Designing a nanobody against a Thermotogota protein

The target was a dinitrogenase iron-molybdenum cofactor biosynthesis domain-containing protein from Thermotogota.

Target sequence: MARVAIPSVGKDLSSMVSDRFARAEYFIIYDTESGNVEVVENTIADAHGTGPKVVQSLVSKGVEYLIASNVGRNAFETLKAAGVKVYRFEGGTVQEAIDAFSEGRLEELTTFTREG

Starting nanobody, numbered sequentially along the chain: QVQLVETGGGLVQPGGSLRLSCAASGFTKIIFLMGWARQVPGKGLEWVSYITLFGKPTYQDSVKGRFTISRDNAKSTVYLQMNSLKPEDTAVYYCATRSTTSGDPGLFDSWGQGTQVTVSS

This is the structural model for those sequences.
């Protein structure tokens, strides 16, 4: 069953969604069937080329959807190759992102987001 | 190729109950909303209830406390338990879903064929 990952600055659903995907402090993984929440501390965050490694980690946990504010080129290409669909959310909590996603209010990203 | 198949309609006396079911097939995308709308004779089409991907229900005021919506994501199926039915609930009930996030102004973007519910004494 499909799982949704959200990069987070903290461990709770009340935590803010992280502005960074690959270097987020945590990932909150929500199971769409059971409603269960898994919190994953991101131990990969300090290495070069972390985007593809983070994606591989999330895919190994059954993630099919990502809610994120920003995704770099290498990470996005890896997500696309793995069949993970990305939805954009900015400026709120993990709970708010989950709610908006569940209601179909987030737009799907079809390309990476570059700053500038 | 998207199909929504309703079952469970019929004739019932006032105060009675019916359970509607709708199975969705042919979807290649996530189904964000699943729900029900109805066509009451002499009125336009109106939404009745919908439920989000994560199970949060919404009801129109006239059915609150009497109708309960639920969904089974593993089966792509939505249910409407209708209790304490009134003659005013007589309508064709349509299963409906939302799978798109683009700028469509409507609540739902896919529809079933409808099932008749008749509440008559």
């Amino acid at each position: 069953m499909a799982r949704v990952a959200i990069p987070s600055v903290g461990k709770d659903l009340s935590s803010m969604v992280s502005d960074r995907f690959a270097r987020a402090e945590y990932f909150i993984i929500y199971d769409t069937e059971s409603g269960n929440v898994e919190v994953v501390e991101n131990t990969i965050a300090d290495a070069h080329g972390t985007g593809p490694k983070v994606v591989q980690s999330l895919v190994s946990k059954g993630v099919e959807y990502l809610i994120a504010s920003n995704v770099g080129r290498n990470a996005f290409e890896t997500l696309k190759a793995a069949g993970v669909k990305v939805y954009r959310f900015e400026g709120g909590t993990v709970q708010e992102a989950i709610d908006a996603f569940s209601e179909g209010r987030l737009e799907e990203l079809t390309t990476f987001t570059r700053e500038g | 190729q998207v199909q929504l198949v309703e079952t469970g309609g019929g004739l019932v006396q006032p105060g009675g109950s019916l359970r509607l079911s709708c199975a969705a097939s042919g979807f290649t995308k996530i189904i964000f909303l699943m729900g029900w709308a109805r066509q009451v004779p002499g009125k336009g089409l109106e939404w009745v209830s919908y439920i989000t991907l994560f199970g949060k229900p919404t009801y129109q005021d006239s059915v609150k406390g009497r109708f309960t919506i639920s969904r089974d994501n593993a089966k792509s199926t939505v249910y409407l338990q209708m209790n304490s039915l009134k003659p005013e609930d007589t309508a064709v009930y349509y299963c409906a879903t939302r799978s798109t996030t683009s700028g469509d102004p409507g609540l739902f973007d896919s529809w079933g064929q409808g099932t008749q519910v008749t509440v008559s004494s």

Every structure and binding effect described here was computed, not measured.

F32N+F54M yielded a binder predicted to grip the target less firmly than the starting design. Binder F32, in CDR1, had rested against target Y87, F101 and G104, and binder F54, in CDR2, against target Y30, T32, I98, F101 and S102. The variant could not be placed reliably on the target. Removing two rings from a largely hydrophobic surface was a plausible cause, and the starting design remained the current lead.

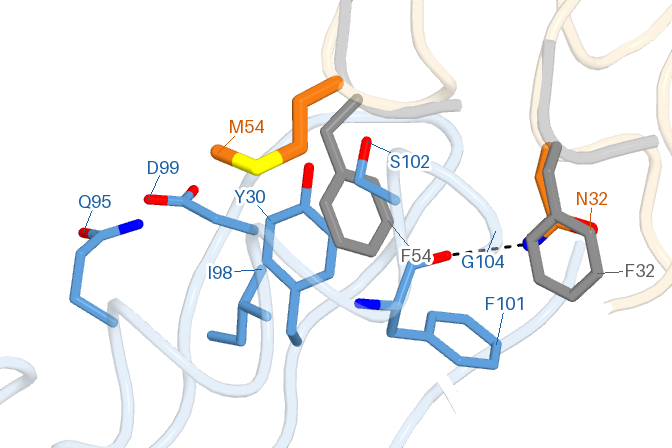
Binder F32N+F54M, with old side chains gray, new ones orange and target residues, including Y30, I98 and F101, blue. Here and below, any dashes link polar atoms that lie close in one sampled model; a bond that most other predictions lack is treated as absent in the text.

The F54I+T100G variant, set against the current lead, was a stronger predicted binder. Binder I54 kept target Y30 and S102 and added D99, giving up the ring's other partners. CDR3 position 100 only grazed target G104 before and after. Elsewhere, binder T52 reached target E103, binder L53 reached target T32, and binder S102 formed a backbone-to-backbone hydrogen bond with target G104. A smaller side chain and a flexible glycine may have let the loops settle closer. Both mutations were carried forward.

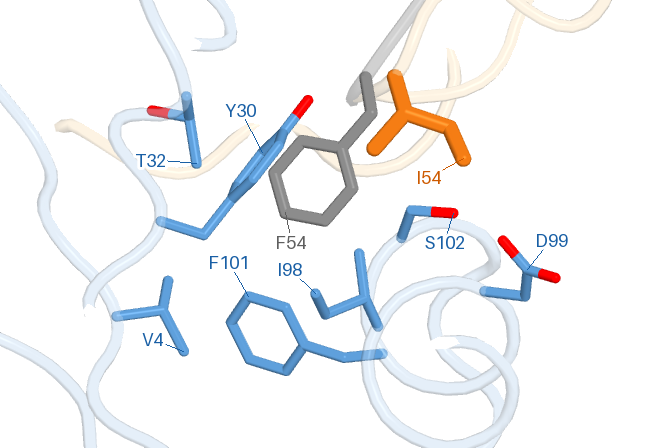
Binder F54I among target residues including Y30, D99 and S102.

In terms of predicted binding, F32A+T101W was a large step backward from the current lead. Binder F32 had lain against target Y87, F101, S102 and G104, while T101 in CDR3 had only brushed target Y87, G104 and L106. No dependable complex emerged. Alanine probably left the ring's space unfilled, although the bulky tryptophan could also have contributed.

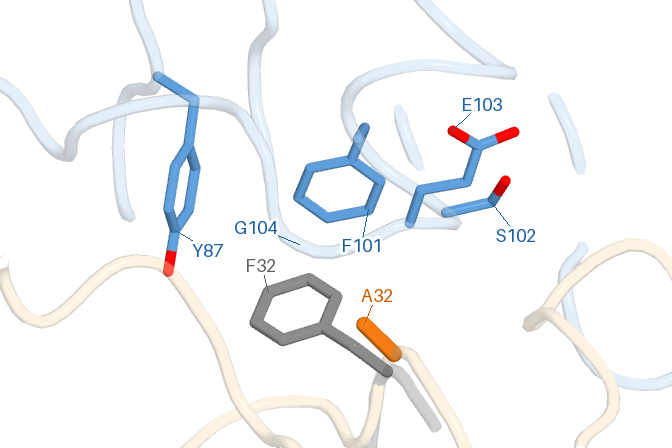
Binder F32A with target Y87 and F101 through G104.

For I30W+T52S+S102D, predicted binding pointed steeply downward. In the lead, I30 of CDR1 had touched target Y65 and F101, and T52 of CDR2 target S102 and E103. Binder S102, in CDR3, had hydrogen-bonded to the backbone of target G104 and R105. The new arrangement was uncertain. Crowding by tryptophan, a lost methyl group or an acid near target E103 could each have been responsible.

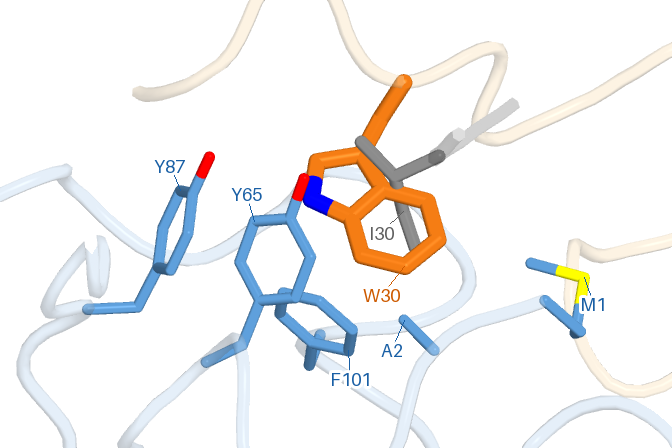
Binder I30W near target residues including Y65, Y87 and F101.

Introduced into the current lead, L53I+T101Y+G103E improved the computed affinity. Where threonine had made only glancing contact, binder Y101 lay along target loop residues R105, L106 and E107. A tyrosine offers a broad face to leucine and to the aliphatic stems of charged residues, so it was a likely contributor, though it was not tested alone. In CDR2, I53 kept only target S102, losing T32, F101 and a backbone hydrogen bond. Binder position 103 made no lasting contact in either form.

Other contacts shifted too. Binder I54 reached target T32 and binder R98 hydrogen-bonded to the backbone of target E103, while binder T52 left that residue and binder D72 came near the like-charged target E33. All three mutations were kept.

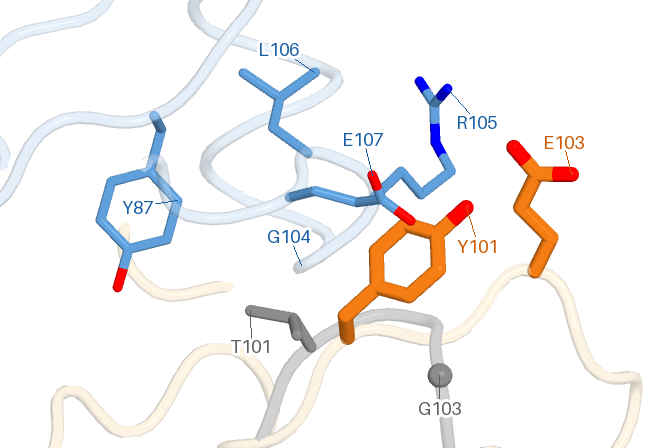
Binder T101Y+G103E with target Y87 and G104 through E107.

Under T58Y+P105R, modelled affinity fell far below that of the current lead. Neither original residue had held a stable contact. Y58, in CDR2, gained a hydrogen bond to target E103, and binder L33 also met that residue, while R105 in CDR3 stayed unengaged. These contacts did not explain the loss, and showed that an added hydrogen bond need not mean a better design.

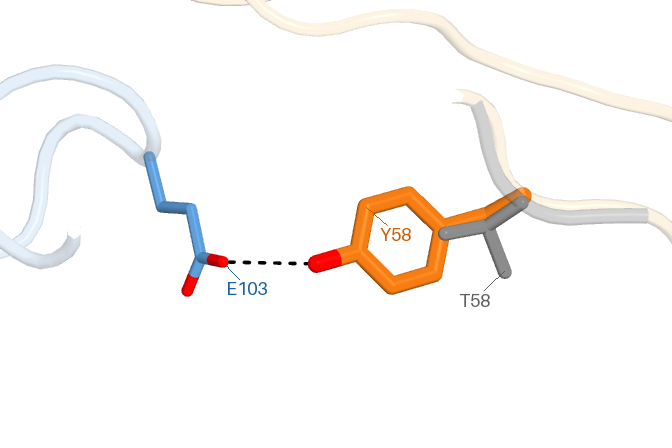
Binder T58Y beside target E103.

F32W+R98M produced a binder expected to hold the target far less firmly than the current lead. Binder F32 had contacted target Y87 and F101 through G104, and R98 in CDR3 had bonded to the backbone of target E103. The variant had no trustworthy placement. Tryptophan may have been too large for the site despite being aromatic, and methionine's side chain could not donate arginine's hydrogen bond.

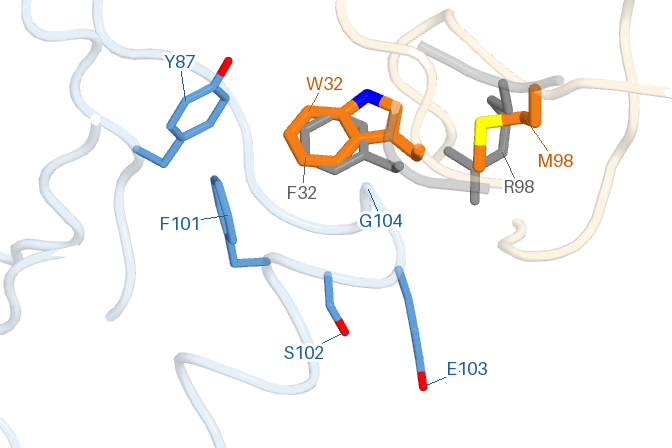
Binder F32W+R98M with target residues including Y87, F101 and E103.

The F32S+T52Y variant was a much weaker predicted binder than the current lead. It removed the binder ring that sat against target Y87 and F101, and put a large ring where binder T52 had met target S102. Its own contacts could not be established. The pair plausibly left a gap at one site and crowded the other.

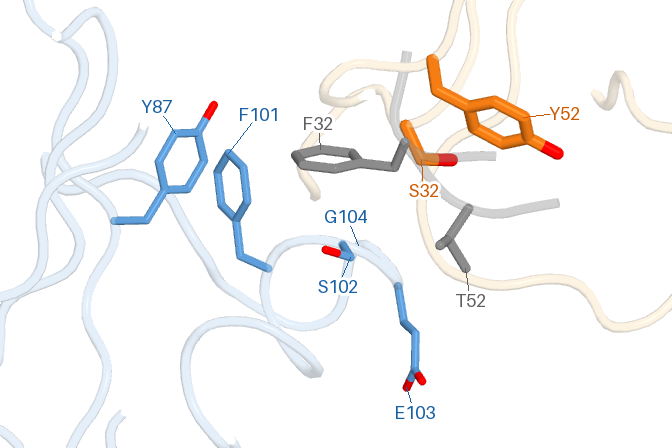
Binder F32S+T52Y with target residues including Y87, F101 and S102.

In computed binding, I53F+S102R was a major setback relative to the current lead. Binder F53 contacted target A2, T32 and F101 in place of target S102. Binder R102 merely skimmed target G104, where serine had made a backbone-to-backbone hydrogen bond. Because arginine has the same backbone groups as serine, that loss suggested the loop had shifted, and the new ring's wider reach evidently did not rescue the variant.

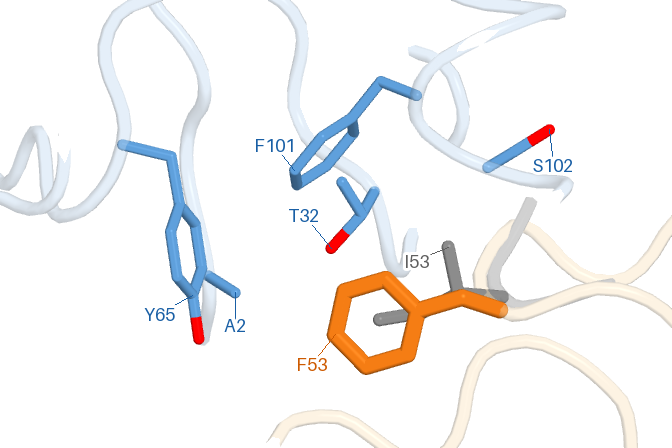
Binder I53F among target residues including A2, T32 and F101.

With I54F+R98K, predicted binding moved downward from the lead. Restored binder F54 added target F101 to isoleucine's partners, target Y30, T32, I98 and S102. Binder K98 kept the hydrogen bond to the backbone of target E103 and touched G104, and binder L33 met target E103. The contacts gave no reason for the decline. The result agreed with the earlier gain under F54I+T100G, but neither variant isolated position 54.

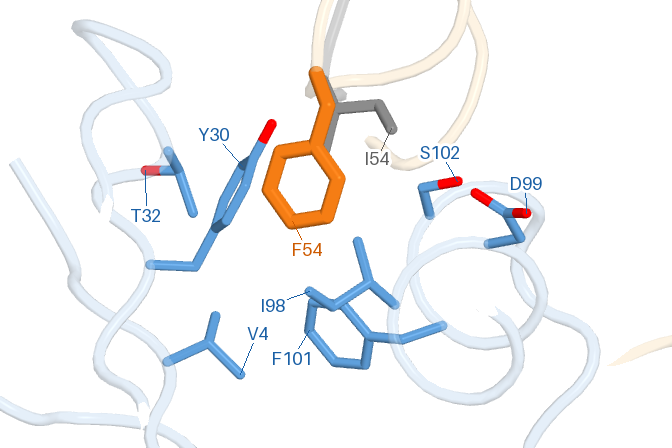
Binder I54F among target residues including Y30, I98 and F101.

Introduced into the current lead, T52D+G100D severely compromised the expected affinity. Binder T52 had leaned on target S102, and binder G100 had lightly touched target G104. No convincing bound structure was found. Two new carboxylates may have been repelled by this acidic stretch of the target, which includes D99, E103 and E107, and replacing glycine may also have constrained CDR3.

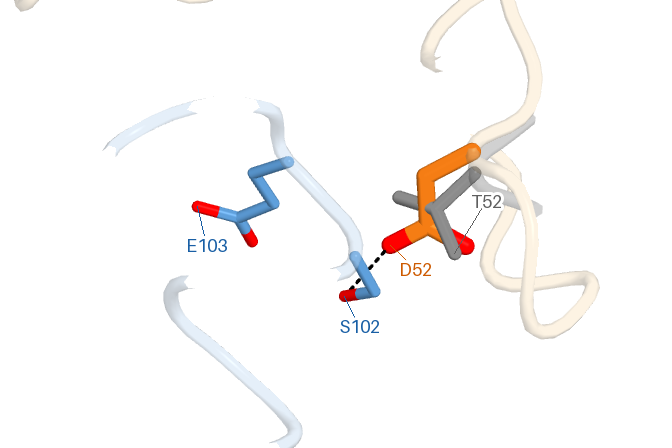
Binder T52D beside target S102 and E103.

Under G106F+L107Y, predicted affinity rose above that of the current lead. Neither CDR3 position made sustained contact with the target, before or after. Binder L33 gained contact with target E103, but that had also happened in losing variants, so the contacts did not account for the gain. The aromatic residues may have steadied the loop from within the nanobody. Both joined the lead.

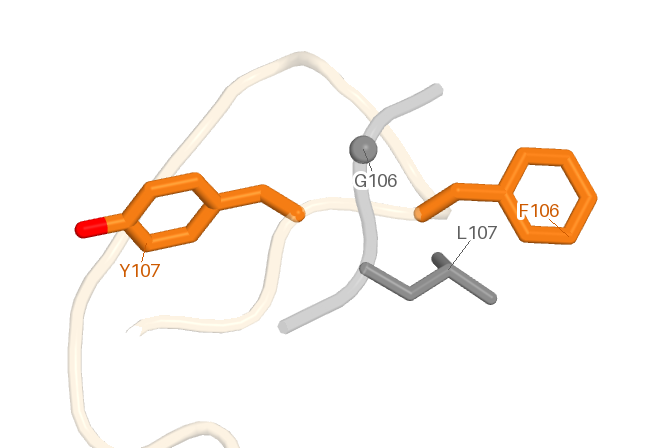
Binder G106F+L107Y, with no target residue close enough to be drawn.

F32N+T52S+I54Y gave a binder modelled as gripping far less firmly than the current lead. Binder F32, T52 and I54 had all converged on target S102, with the ring also covering target Y87, F101 and G104, and the isoleucine target Y30, T32 and I98. The variant's position on the target was unresolved. Every variant replacing binder F32 had ended this way, which implicated that ring, although other mutations always came with it.

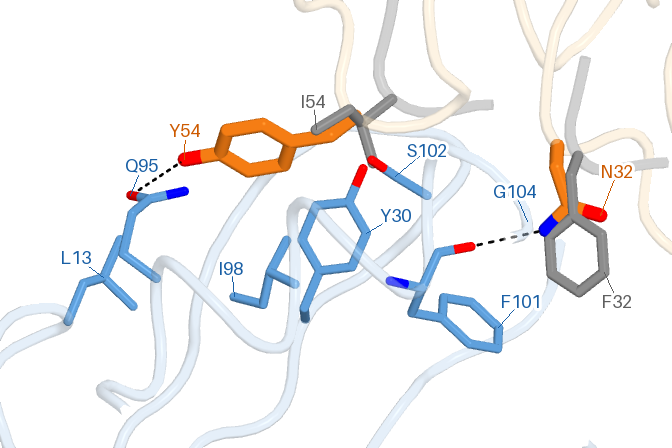
Binder F32N+I54Y with target residues including Y30, I98 and F101.

The G100K+S102R variant, compared with the current lead, was predicted to be a weaker binder. Binder G100 and S102 had each just reached target G104, and neither replacement held any contact. The added positive charges thus found no acidic partner. Small residues may have mattered here more for the shape of CDR3 than for direct contact.

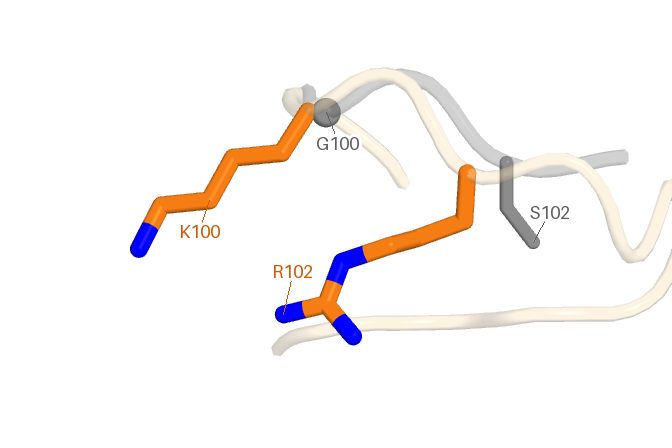
Binder G100K+S102R, with no target residue near enough to appear.

For modelled binding, L33S+Y101L was a long step back from the current lead. L33 in CDR1 had sat against target E103, and binder Y101 had spanned target R105, L106 and E107. No reliable structure showed what replaced those contacts. Both side chains became smaller, and they probably covered less of the target's helix end and the loop after it.

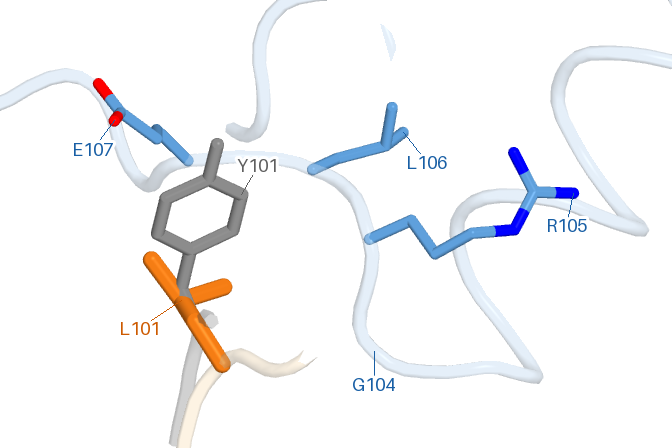
Binder Y101L with target G104, R105, L106 and E107.

For I54L+Y101V, the predicted direction of binding was sharply downward. Binder L54 kept target Y30, I98 and S102 but lost T32. Binder V101 kept target R105 and L106 but fell short of E107, and binder L33 lost target E103. Both replacements were hydrophobic, so shape and reach appeared to matter beyond hydrophobicity alone.

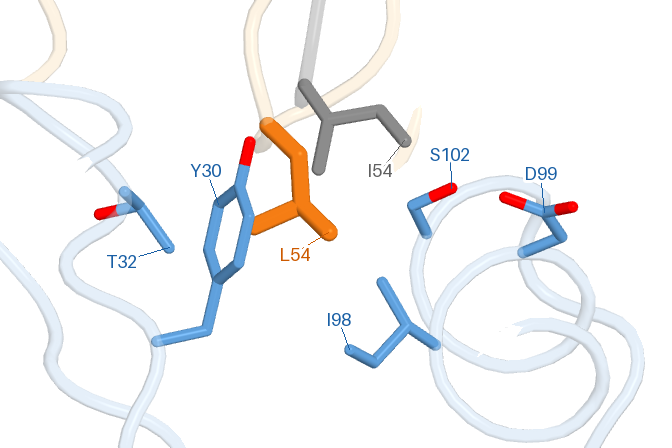
Binder I54L among target Y30, T32, I98, D99 and S102.

Placed in the current lead, L33I+I54A+R98K reduced the computed affinity. Binder A54 only grazed target Y30 and S102 and lost T32 and I98, while binder I33 preserved the contact with target E103. Binder R98 had bonded to the backbone of target G104 in this lead, whereas lysine bonded to that of E103 and rested on G104. Framework N73 gained a hydrogen bond to the backbone of target T32. The space vacated at position 54 was the most evident possible cause.

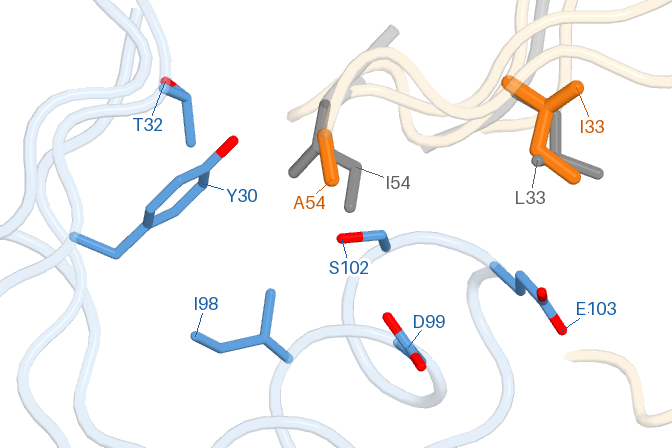
Binder L33I+I54A with target residues including Y30, I98, S102 and E103.

The best design overall was the lead established by G106F+L107Y, which carried L53I+F54I+T100G+T101Y+G103E+G106F+L107Y relative to the start. It was predicted to bind far better than the starting nanobody, with moderate confidence in the modelled interface.

Final sequence: QVQLVETGGGLVQPGGSLRLSCAASGFTKIIFLMGWARQVPGKGLEWVSYITIIGKPTYQDSVKGRFTISRDNAKSTVYLQMNSLKPEDTAVYYCATRSGYSEDPFYFDSWGQGTQVTVSS

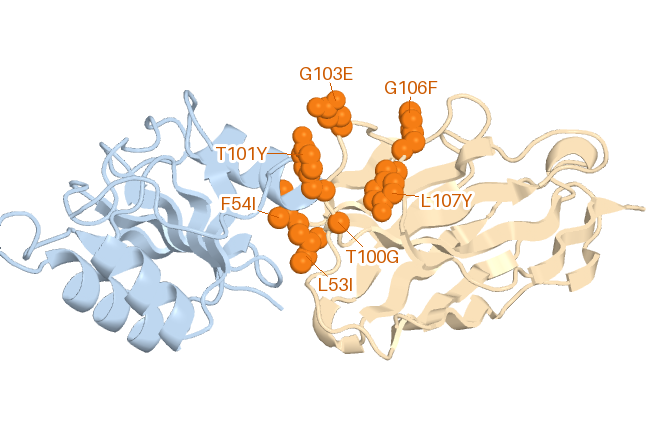
The whole final complex, with the target pale blue, the binder pale orange and side chains that differ from the start as orange spheres.

The predictions favored a binder that covered the target helix from I98 to E103, the neighboring strand residues Y30, Y65 and Y87, and the loop from G104 to E107. Because mutations always came in groups, preferences at single positions remained inferences. Three binder residues appeared to carry the interface: phenylalanine at 32 against target Y87 and F101, isoleucine at 54 against target Y30 and I98, and tyrosine at 101 along target R105 through E107. Around them, the favored binder had aliphatic side chains at 30, 33 and 53, threonine at 52, and arginine at 98 bonding to the target backbone. It kept 100 and 102 small and had aromatic residues at 106 and 107, outside the contact surface.

The predictions disfavored variants that replaced binder F32, even with tryptophan, shortened Y101, or exchanged I54 for a smaller, aromatic or differently branched residue. They also went against variants that put charges at binder positions 52, 100 or 102, or large rings at 30, 52 or 53. Overall, they favored side chains that fitted their sites over those that simply added bulk or contacts.